Student: The target is ferrous iron transport protein A from Gemmataceae, and the binder is a nanobody.

Target sequence: MVLPLDMLQAGEWGEVAEIAGQSPLLQRLAEMGLRTGCRIRMVQPGTPCLLDLGGCKLCLRADDCSHIYVRVVSPCNR

Starting nanobody: QVQLVESGGGLVQAGGSLRLSCAVSGRTSSRYFLGWFRQAPGKEREFVATIFWAIDSALYADSVKGRFTISRDTAKNMVFLQMNSLKIEDTALYYCAVIKATSYRGLTDSKSVAYWGQGTQVTVSS

In silico complex, binder last:
Amino acid sequence: MVLPLDMLQAGEWGEVAEIAGQSPLLQRLAEMGLRTGCRIRMVQPGTPCLLDLGGCKLCLRADDCSHIYVRVVSPCNR
Amino acid sequence: QVQLVESGGGLVQAGGSLRLSCAVSGRTSSRYFLGWFRQAPGKEREFVATIFWAIDSALYADSVKGRFTISRDTAKNMVFLQMNSLKIEDTALYYCAVIKATSYRGLTDSKSVAYWGQGTQVTVSS
Repeated sequence: MVLPLDMLQAGEWGEVAEIAGQSPLLQRLAEMGLRTGCRIRMVQPGTPCLLDLGGCKLCLRADDCSHIYVRVVSPCNR
Repeated sequence: QVQLVESGGGLVQAGGSLRLSCAVSGRTSSRYFLGWFRQAPGKEREFVATIFWAIDSALYADSVKGRFTISRDTAKNMVFLQMNSLKIEDTALYYCAVIKATSYRGLTDSKSVAYWGQGTQVTVSS
């Protein structure tokens, strides 16, 4: 199932399925490796969202976070 | 406000097929999940299927996976449930629903439903 990234709870993982946003930040993150197939962990949901991408913590506005669509990964793993 | 009108219920023999329709009216959002719940006599309302309105992405209860297909027509504001290989156990009142869950785990919880339809009866006979 594919859903907006901001629907993950703290500690949950998502695999990026689609990025629908056009913000400059999303474009920069795509150039840095935020693309289809990459795995992201939700550290802290909210406004803003705190994410973990490849060991780096990222702070995204809710608007940007909601345009990243992910497939929930490993709901059985804590 | 959102209103939901189900249709397509009826009597069908086991192994048969039915297609349920749900007309959605009122203010809609790309953030909505639309779906189906069902309630058999003497049982609690249970999740059947949901579809994310913005992306054609669906989730199914294990009991219906492979037999039921949820779909949507965004131009006509409609949601459909194609039910194949029907079993006697599928007999229930089927509800269209708008689900306003804040998390993935909330999508299957009836308490996350913001709007319910009135239901359409599906009866599967031997």

Where do they meet?

Tutor: Mainly along the target's N-terminal stretch, Met1 to Gln9, and the nearby strand residues Tyr69 and Val72. Each chain is numbered sequentially, with no antibody scheme. Every structure and binding outcome here is computed, not measured.

Student: Does tryptophan in place of the binder's Tyr104, in CDR3, improve binding?

Tutor: No, predicted binding is neither better nor worse. Both rings lie against the target's Leu3 and Val72, with a backbone hydrogen bond to Met7. Tryptophan adds a hydrogen bond to the target's Glu12 but leaves Met1, perhaps an even trade. The starting nanobody remains the working design.

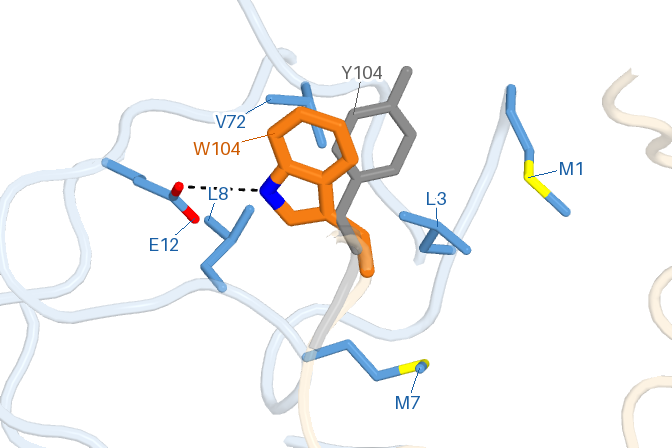
Tryptophan (orange) in place of Tyr104 (gray), with target residues including Leu3, Met7, Glu12 and Val72 in blue. Each close-up shows one of several predicted models, with close polar atoms joined by dashes; only those that persist from model to model count as bonds in the text.

Student: How does leucine in place of Thr28, in CDR1, alter the interaction?

Tutor: It leaves the predicted interaction essentially unaltered. Neither residue stays in touch with the target, so the extra hydrophobic surface has nothing there to cover. Threonine stays.

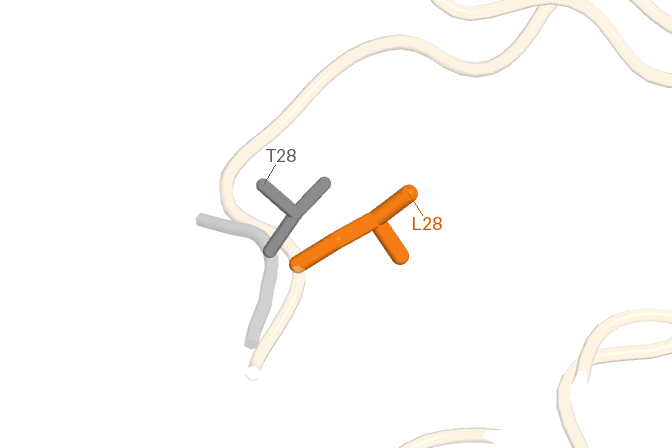
Leucine in place of Thr28, with no target residue close enough to draw.

Student: How would you classify binding with valine in place of Thr50, proline in place of Ile55 and serine in place of Leu107?

Tutor: Decreased, by prediction, so none is kept. Thr50 grazes the target's Met1, Leu107 rests against it, and Ile55 meets the target's Tyr69. The variant has no reliable placement, leaving its contacts unknown. Serine removes hydrophobic surface and proline constrains the CDR2 backbone; either might contribute.

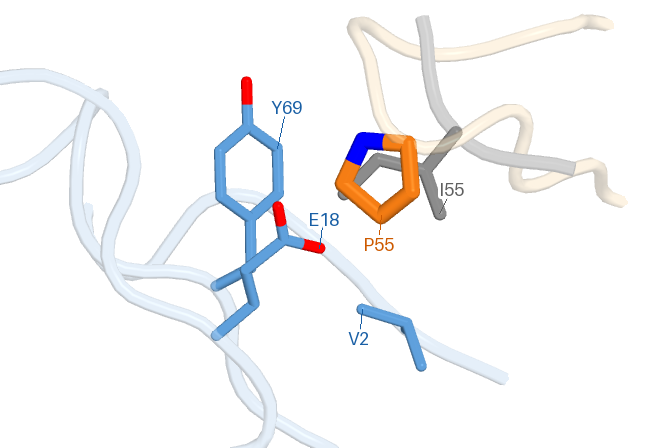
Proline in place of Ile55, near the target's Val2, Glu18 and Tyr69.

Student: How would isoleucine in place of Phe52, in CDR2, change engagement?

Tutor: It weakens predicted engagement, and the complex becomes uncertain. Phe52 sits against the target's Pro4 and Tyr69. Isoleucine is also hydrophobic, so the loss suggests that the ring's size and flat face matter against those two cyclic side chains. Phenylalanine stays.

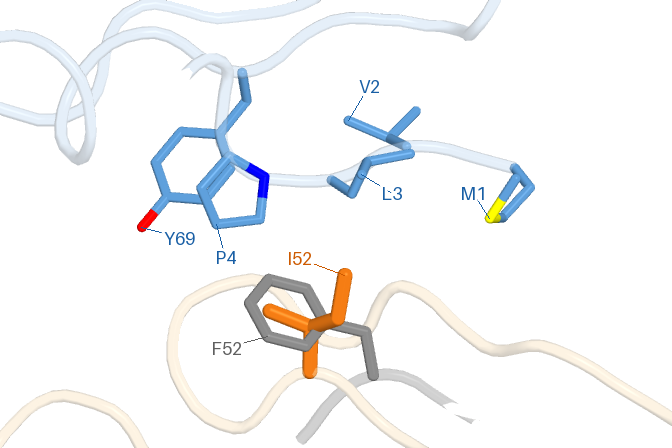
Isoleucine in place of Phe52, near the target's Leu3, Pro4 and Tyr69.

Student: With tyrosine in place of Arg31, aspartate in place of Ile55 and histidine in place of Tyr104, would binding remain the same?

Tutor: No, it is predicted to decrease, and the trio is dropped. No dependable complex emerges. Tyrosine cannot reproduce Arg31's salt bridge to the target's Asp6, aspartate brings charge to a hydrophobic contact with Tyr69, and histidine offers Leu3 and Val72 a smaller ring. Their shares cannot be separated.

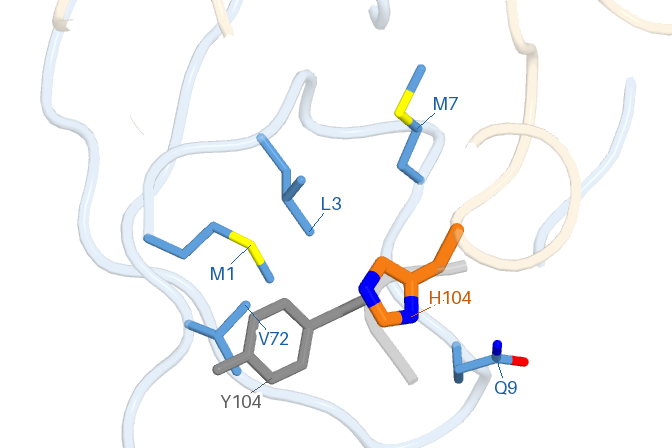
Histidine in place of Tyr104, near the target's Leu3, Met7 and Val72.

Student: Would tryptophan in place of Ser103, in CDR3, make a stronger or weaker binder?

Tutor: Stronger, as modelled, and this becomes the working design. Serine meets only the target's Gln9; the larger indole keeps that contact and hydrogen-bonds to Glu12. The binder's Tyr104 trades the target's Met1 for Leu8 and its own bond to Glu12, while the binder's Arg31 leaves Pro4 and bonds to Ser66. The gain plausibly comes from CDR3 covering more of the site.

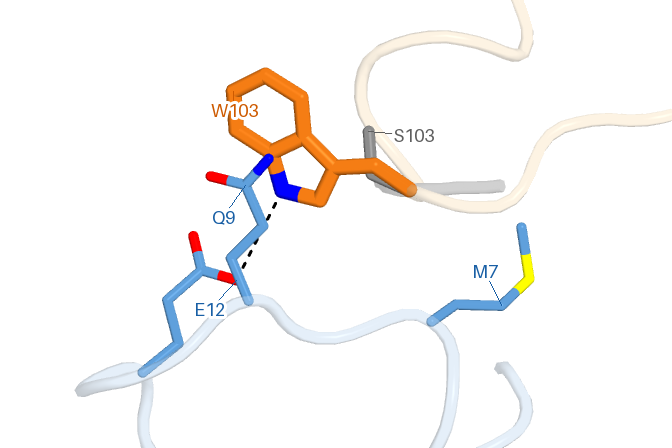
Tryptophan in place of Ser103, near the target's Met7, Gln9 and Glu12.

Student: Is methionine in place of Phe52, with asparagine in place of Ala101 and tyrosine in place of Arg105, an improvement?

Tutor: No, a large predicted regression, with no trustworthy arrangement of the chains. Ala101 only brushes the target's Met7 and Arg105 has no regular partner, so losing the ring against the target's Pro4 and Tyr69 is a natural suspect, though not isolated. The working design stands.

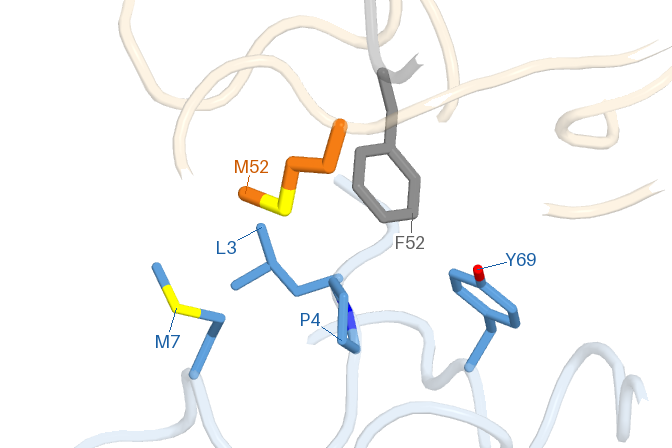
Methionine in place of Phe52, near the target's Pro4, Met7 and Tyr69.

Student: How do leucine in place of Phe52, asparagine in place of Leu59 and glutamate in place of Ala101 alter the interaction?

Tutor: The predicted interaction is greatly diminished, and all are discarded. The binding position is unresolved, but the ring at 52 goes again, Leu59's hydrophobic contact with the target's Met1 is handed to a polar residue, and a charge may land beside Met7. Any of these could hurt.

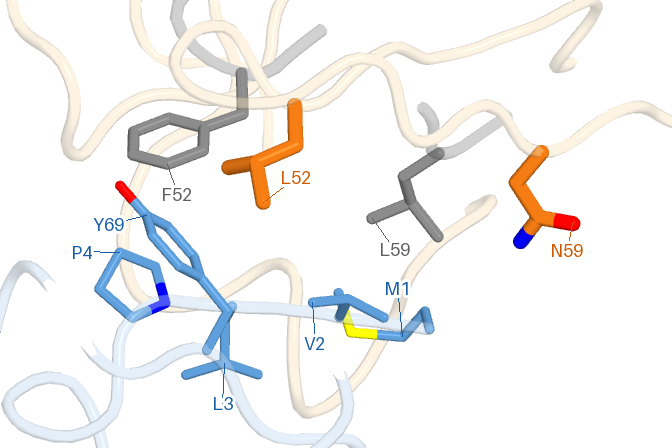
Leucine in place of Phe52 and asparagine in place of Leu59, near the target's Met1, Pro4 and Tyr69.

Student: Classify tyrosine in place of Thr102, histidine in place of Trp103 and leucine in place of Tyr104.

Tutor: Predicted binding is sharply decreased, with no convincing complex, so nothing carries forward. Thr102 only skims the target's Asp6 and Met7, but the two rings together cover Leu3, Leu8, Gln9 and Val72 and bond to Glu12. Smaller replacements probably cover less, and leucine's side chain cannot hydrogen-bond.

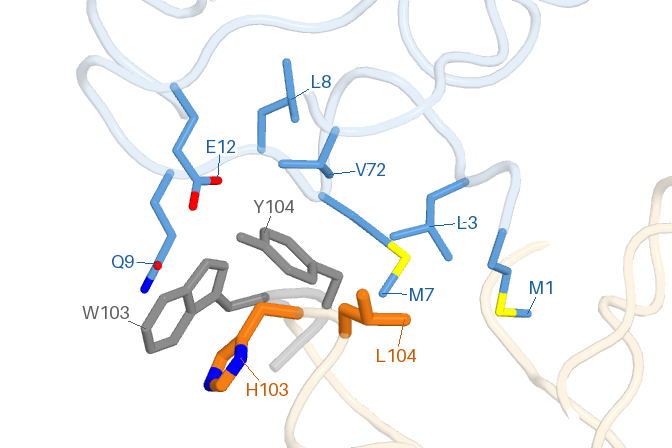
Leucine in place of Tyr104 and histidine in place of Trp103, near the target's Leu3, Leu8, Gln9 and Glu12.

Student: How would leucine in place of Ile55 change engagement?

Tutor: It strengthens predicted engagement and joins the working design. Both isomers touch the target's Val2 and Tyr69, while the binder's Phe52 now also reaches Leu3. Different branching may let CDR2 settle more closely, though the contacts explain little more.

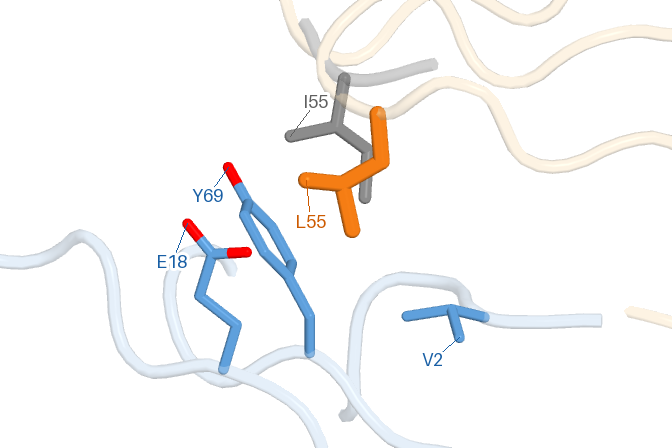
Leucine in place of Ile55, near the target's Val2, Glu18 and Tyr69.

Student: With methionine in place of Leu34, arginine in place of Thr102 and tryptophan in place of Tyr104, would binding remain the same?

Tutor: No, it is expected to increase, and all are adopted. Position 34 stays away from the target, 102 still skims its Asp6 and Met7, and Trp104 keeps tyrosine's contacts. The binder's Trp103 loses its bond to Glu12 but gains Met7 and Leu8, and its Thr50 settles against Met1. Better hydrophobic packing may be responsible, but no single substitution earns the credit; Trp104 alone was neutral earlier.

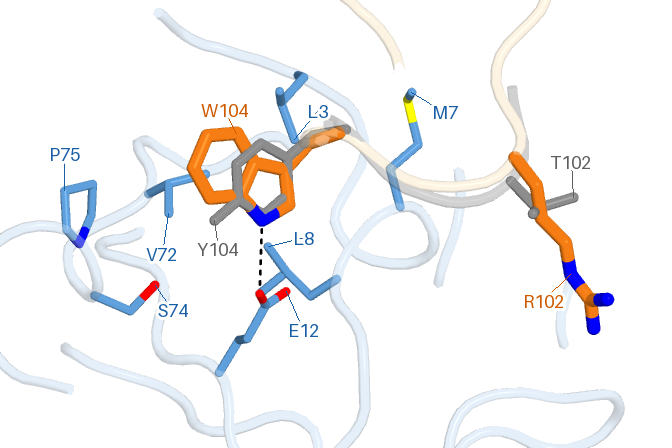
Tryptophan in place of Tyr104 and arginine in place of Thr102, near the target's Leu3, Met7, Glu12 and Val72.

Student: Would isoleucine in place of Phe33, alanine in place of Leu55 and phenylalanine in place of Trp103 give a stronger or weaker binder?

Tutor: Much weaker, by prediction, so they are set aside. Each side chain shrinks and loses a target partner: 33 loses Met1, 55 loses Val2 and 103 loses Met7. The binder's Phe52 also shifts from Tyr69 to Met7. Although Trp104 picks up Met1, the hydrophobic surface appears less well filled.

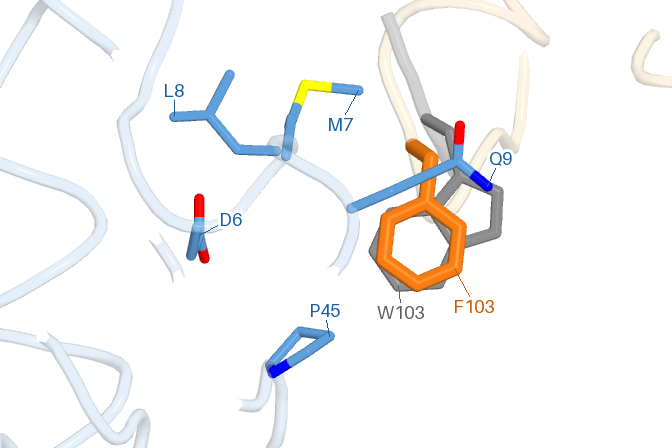
Phenylalanine in place of Trp103, near the target's Met7, Leu8, Gln9 and Pro45.

Student: Does valine in place of Phe52, with leucine in place of Ala58 and asparagine in place of Arg102, improve binding?

Tutor: No, it is a large predicted regression without a credible placement, and is dropped. Ala58 and Arg102 contact the target only lightly, whereas Phe52 spans its Leu3, Pro4 and Tyr69. Valine is probably too short for that, though the other substitutions may contribute.

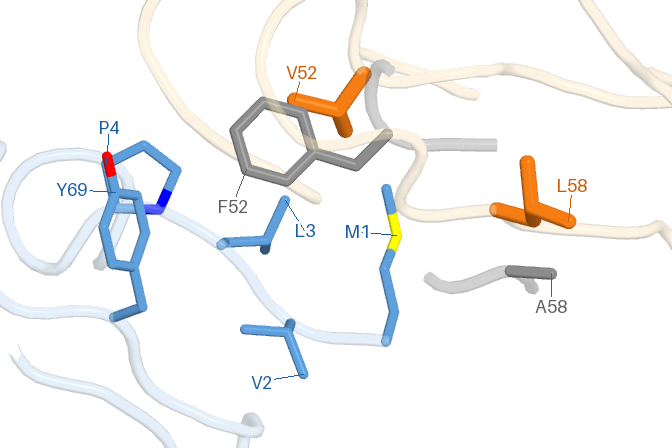
Valine in place of Phe52 and leucine in place of Ala58, near the target's Met1, Leu3, Pro4 and Tyr69.

Student: How does serine in place of Lys111 alter the interaction?

Tutor: The modelled interaction is about the same. This CDR3 position has no lasting target contact with either residue, so its charge seems to matter little. Lysine stays.

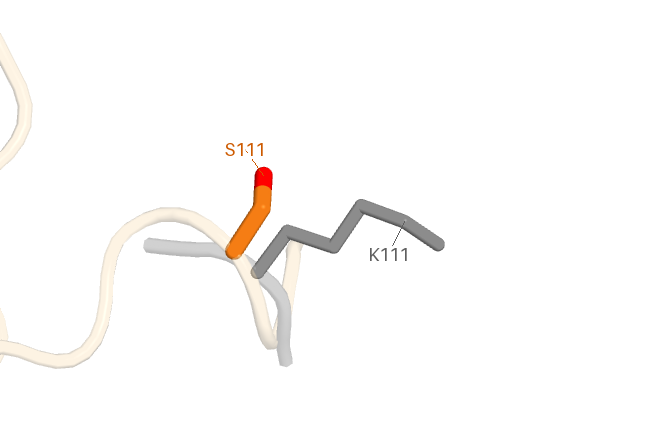
Serine in place of Lys111, with no target residue close enough to draw.

Student: Classify asparagine in place of Leu59, glutamine in place of Trp103 and leucine in place of Trp104.

Tutor: Greatly decreased in the prediction, with the binder's position uncertain, so none is retained. Leu59 covers the target's Met1, while the tryptophans cover Leu3, Met7, Leu8, Pro45 and Val72. Two polar amides and a leucine probably cannot replace so much nonpolar surface.

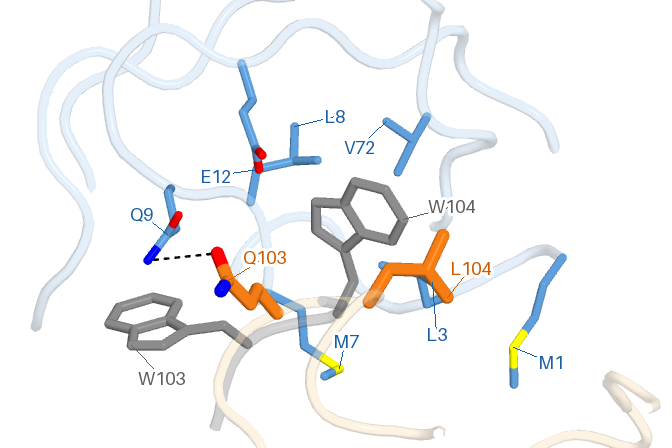
Leucine in place of Trp104 and glutamine in place of Trp103, near the target's Leu3, Met7, Leu8 and Val72.

Student: How would valine in place of Phe33, isoleucine in place of Phe52 and valine in place of Leu59 change engagement?

Tutor: They weaken predicted engagement severely and are discarded. Val33 loses the target's Met1 and Met7. Ile52 keeps Leu3 and gains Met1 but gives up Pro4 and Tyr69, while Val59 still touches Met1. All remain hydrophobic, which suggests that reach and shape matter too.

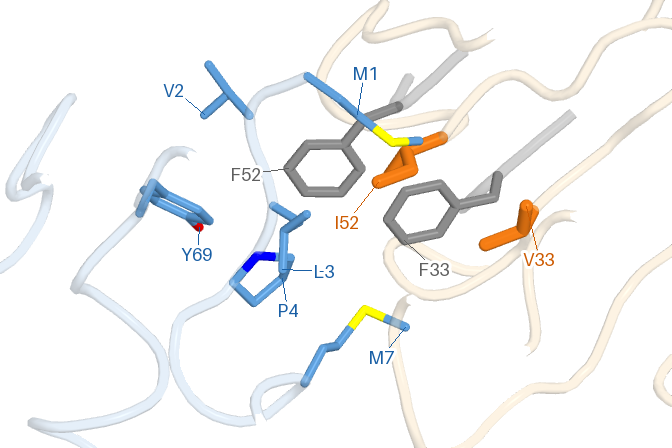
Isoleucine in place of Phe52 and valine in place of Phe33, near the target's Met1, Pro4, Met7 and Tyr69.

Student: With glycine in place of Asp56, threonine in place of Ala58 and tyrosine in place of Trp103, would binding remain the same?

Tutor: Yes, about the same is predicted, so the working design stands. Position 56 stays clear of the target and 58 only grazes its Met1. Tyr103 keeps the target's Leu8, Gln9 and Pro45 but loses Met7, and the binder's Thr50 slips off Met1. Tyrosine seems an adequate ring in this combination.

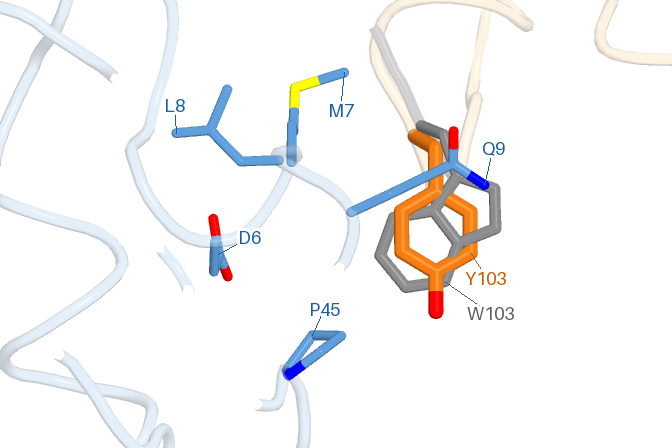
Tyrosine in place of Trp103, near the target's Met7, Leu8, Gln9 and Pro45.

Student: Would isoleucine in place of Leu55, glycine in place of Asp56 and leucine in place of Gly106 make a stronger or weaker binder?

Tutor: Stronger, as computed, and all are kept. Position 55 still meets the target's Val2 and Tyr69, neither 56 nor 106 has a steady partner before or after, and the binder's Phe33 gains Pro4. The contacts hardly explain this, especially as leucine was favored at 55 earlier; altered loop shapes are one possibility.

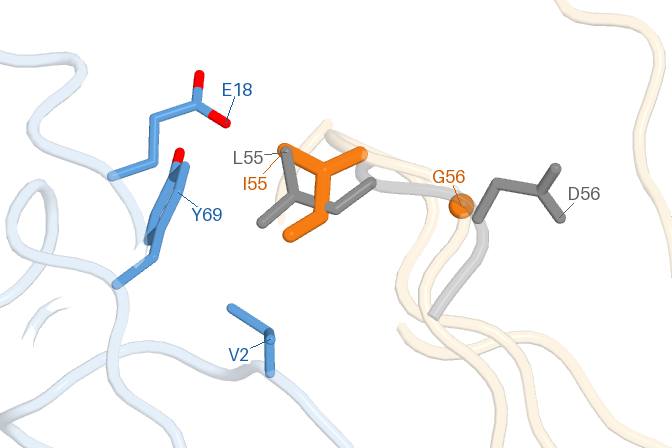
Isoleucine in place of Leu55 and glycine in place of Asp56, near the target's Val2, Glu18 and Tyr69.

Student: Which candidate is best overall?

Tutor: That last one. It differs from the start by Met34, Gly56, Arg102, Trp103, Trp104 and Leu106. Its predicted binding is far better, though confidence in the interface is moderate.

Final nanobody: QVQLVESGGGLVQAGGSLRLSCAVSGRTSSRYFMGWFRQAPGKEREFVATIFWAIGSALYADSVKGRFTISRDTAKNMVFLQMNSLKIEDTALYYCAVIKARWWRLLTDSKSVAYWGQGTQVTVSS

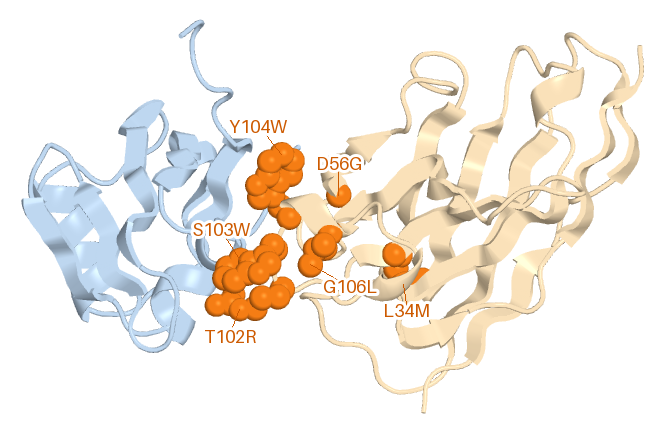
The final complex, with the target pale blue, the binder pale orange and side chains differing from the start as orange spheres.

Student: What does this target want from a binder?

Tutor: The predictions favor broad hydrophobic cover of its N-terminal stretch. That means phenylalanine at binder position 33, over the target's Met1, Leu3, Pro4 and Met7, and at 52, against Leu3, Pro4 and Tyr69. They favor leucine or isoleucine at 55 for Val2 and Tyr69, and keeping Leu59 and Leu107 against Met1. In CDR3 they favor large aromatics able to donate hydrogen bonds, tryptophan or perhaps tyrosine at 103 and either at 104, around the target's Met7, Leu8, Gln9 and Val72.

Polar contacts complete the final model: the binder's Ser57 and Arg102 bond to the target backbone at Val2 and Asp6, Trp104 bonds to Met7's backbone and Glu12, and Arg105 forms a salt bridge with Glu12. The predictions disfavor replacing Phe52, shrinking the other rings to aliphatic residues, and putting polar groups at the hydrophobic contacts, although most of that evidence comes from combined substitutions.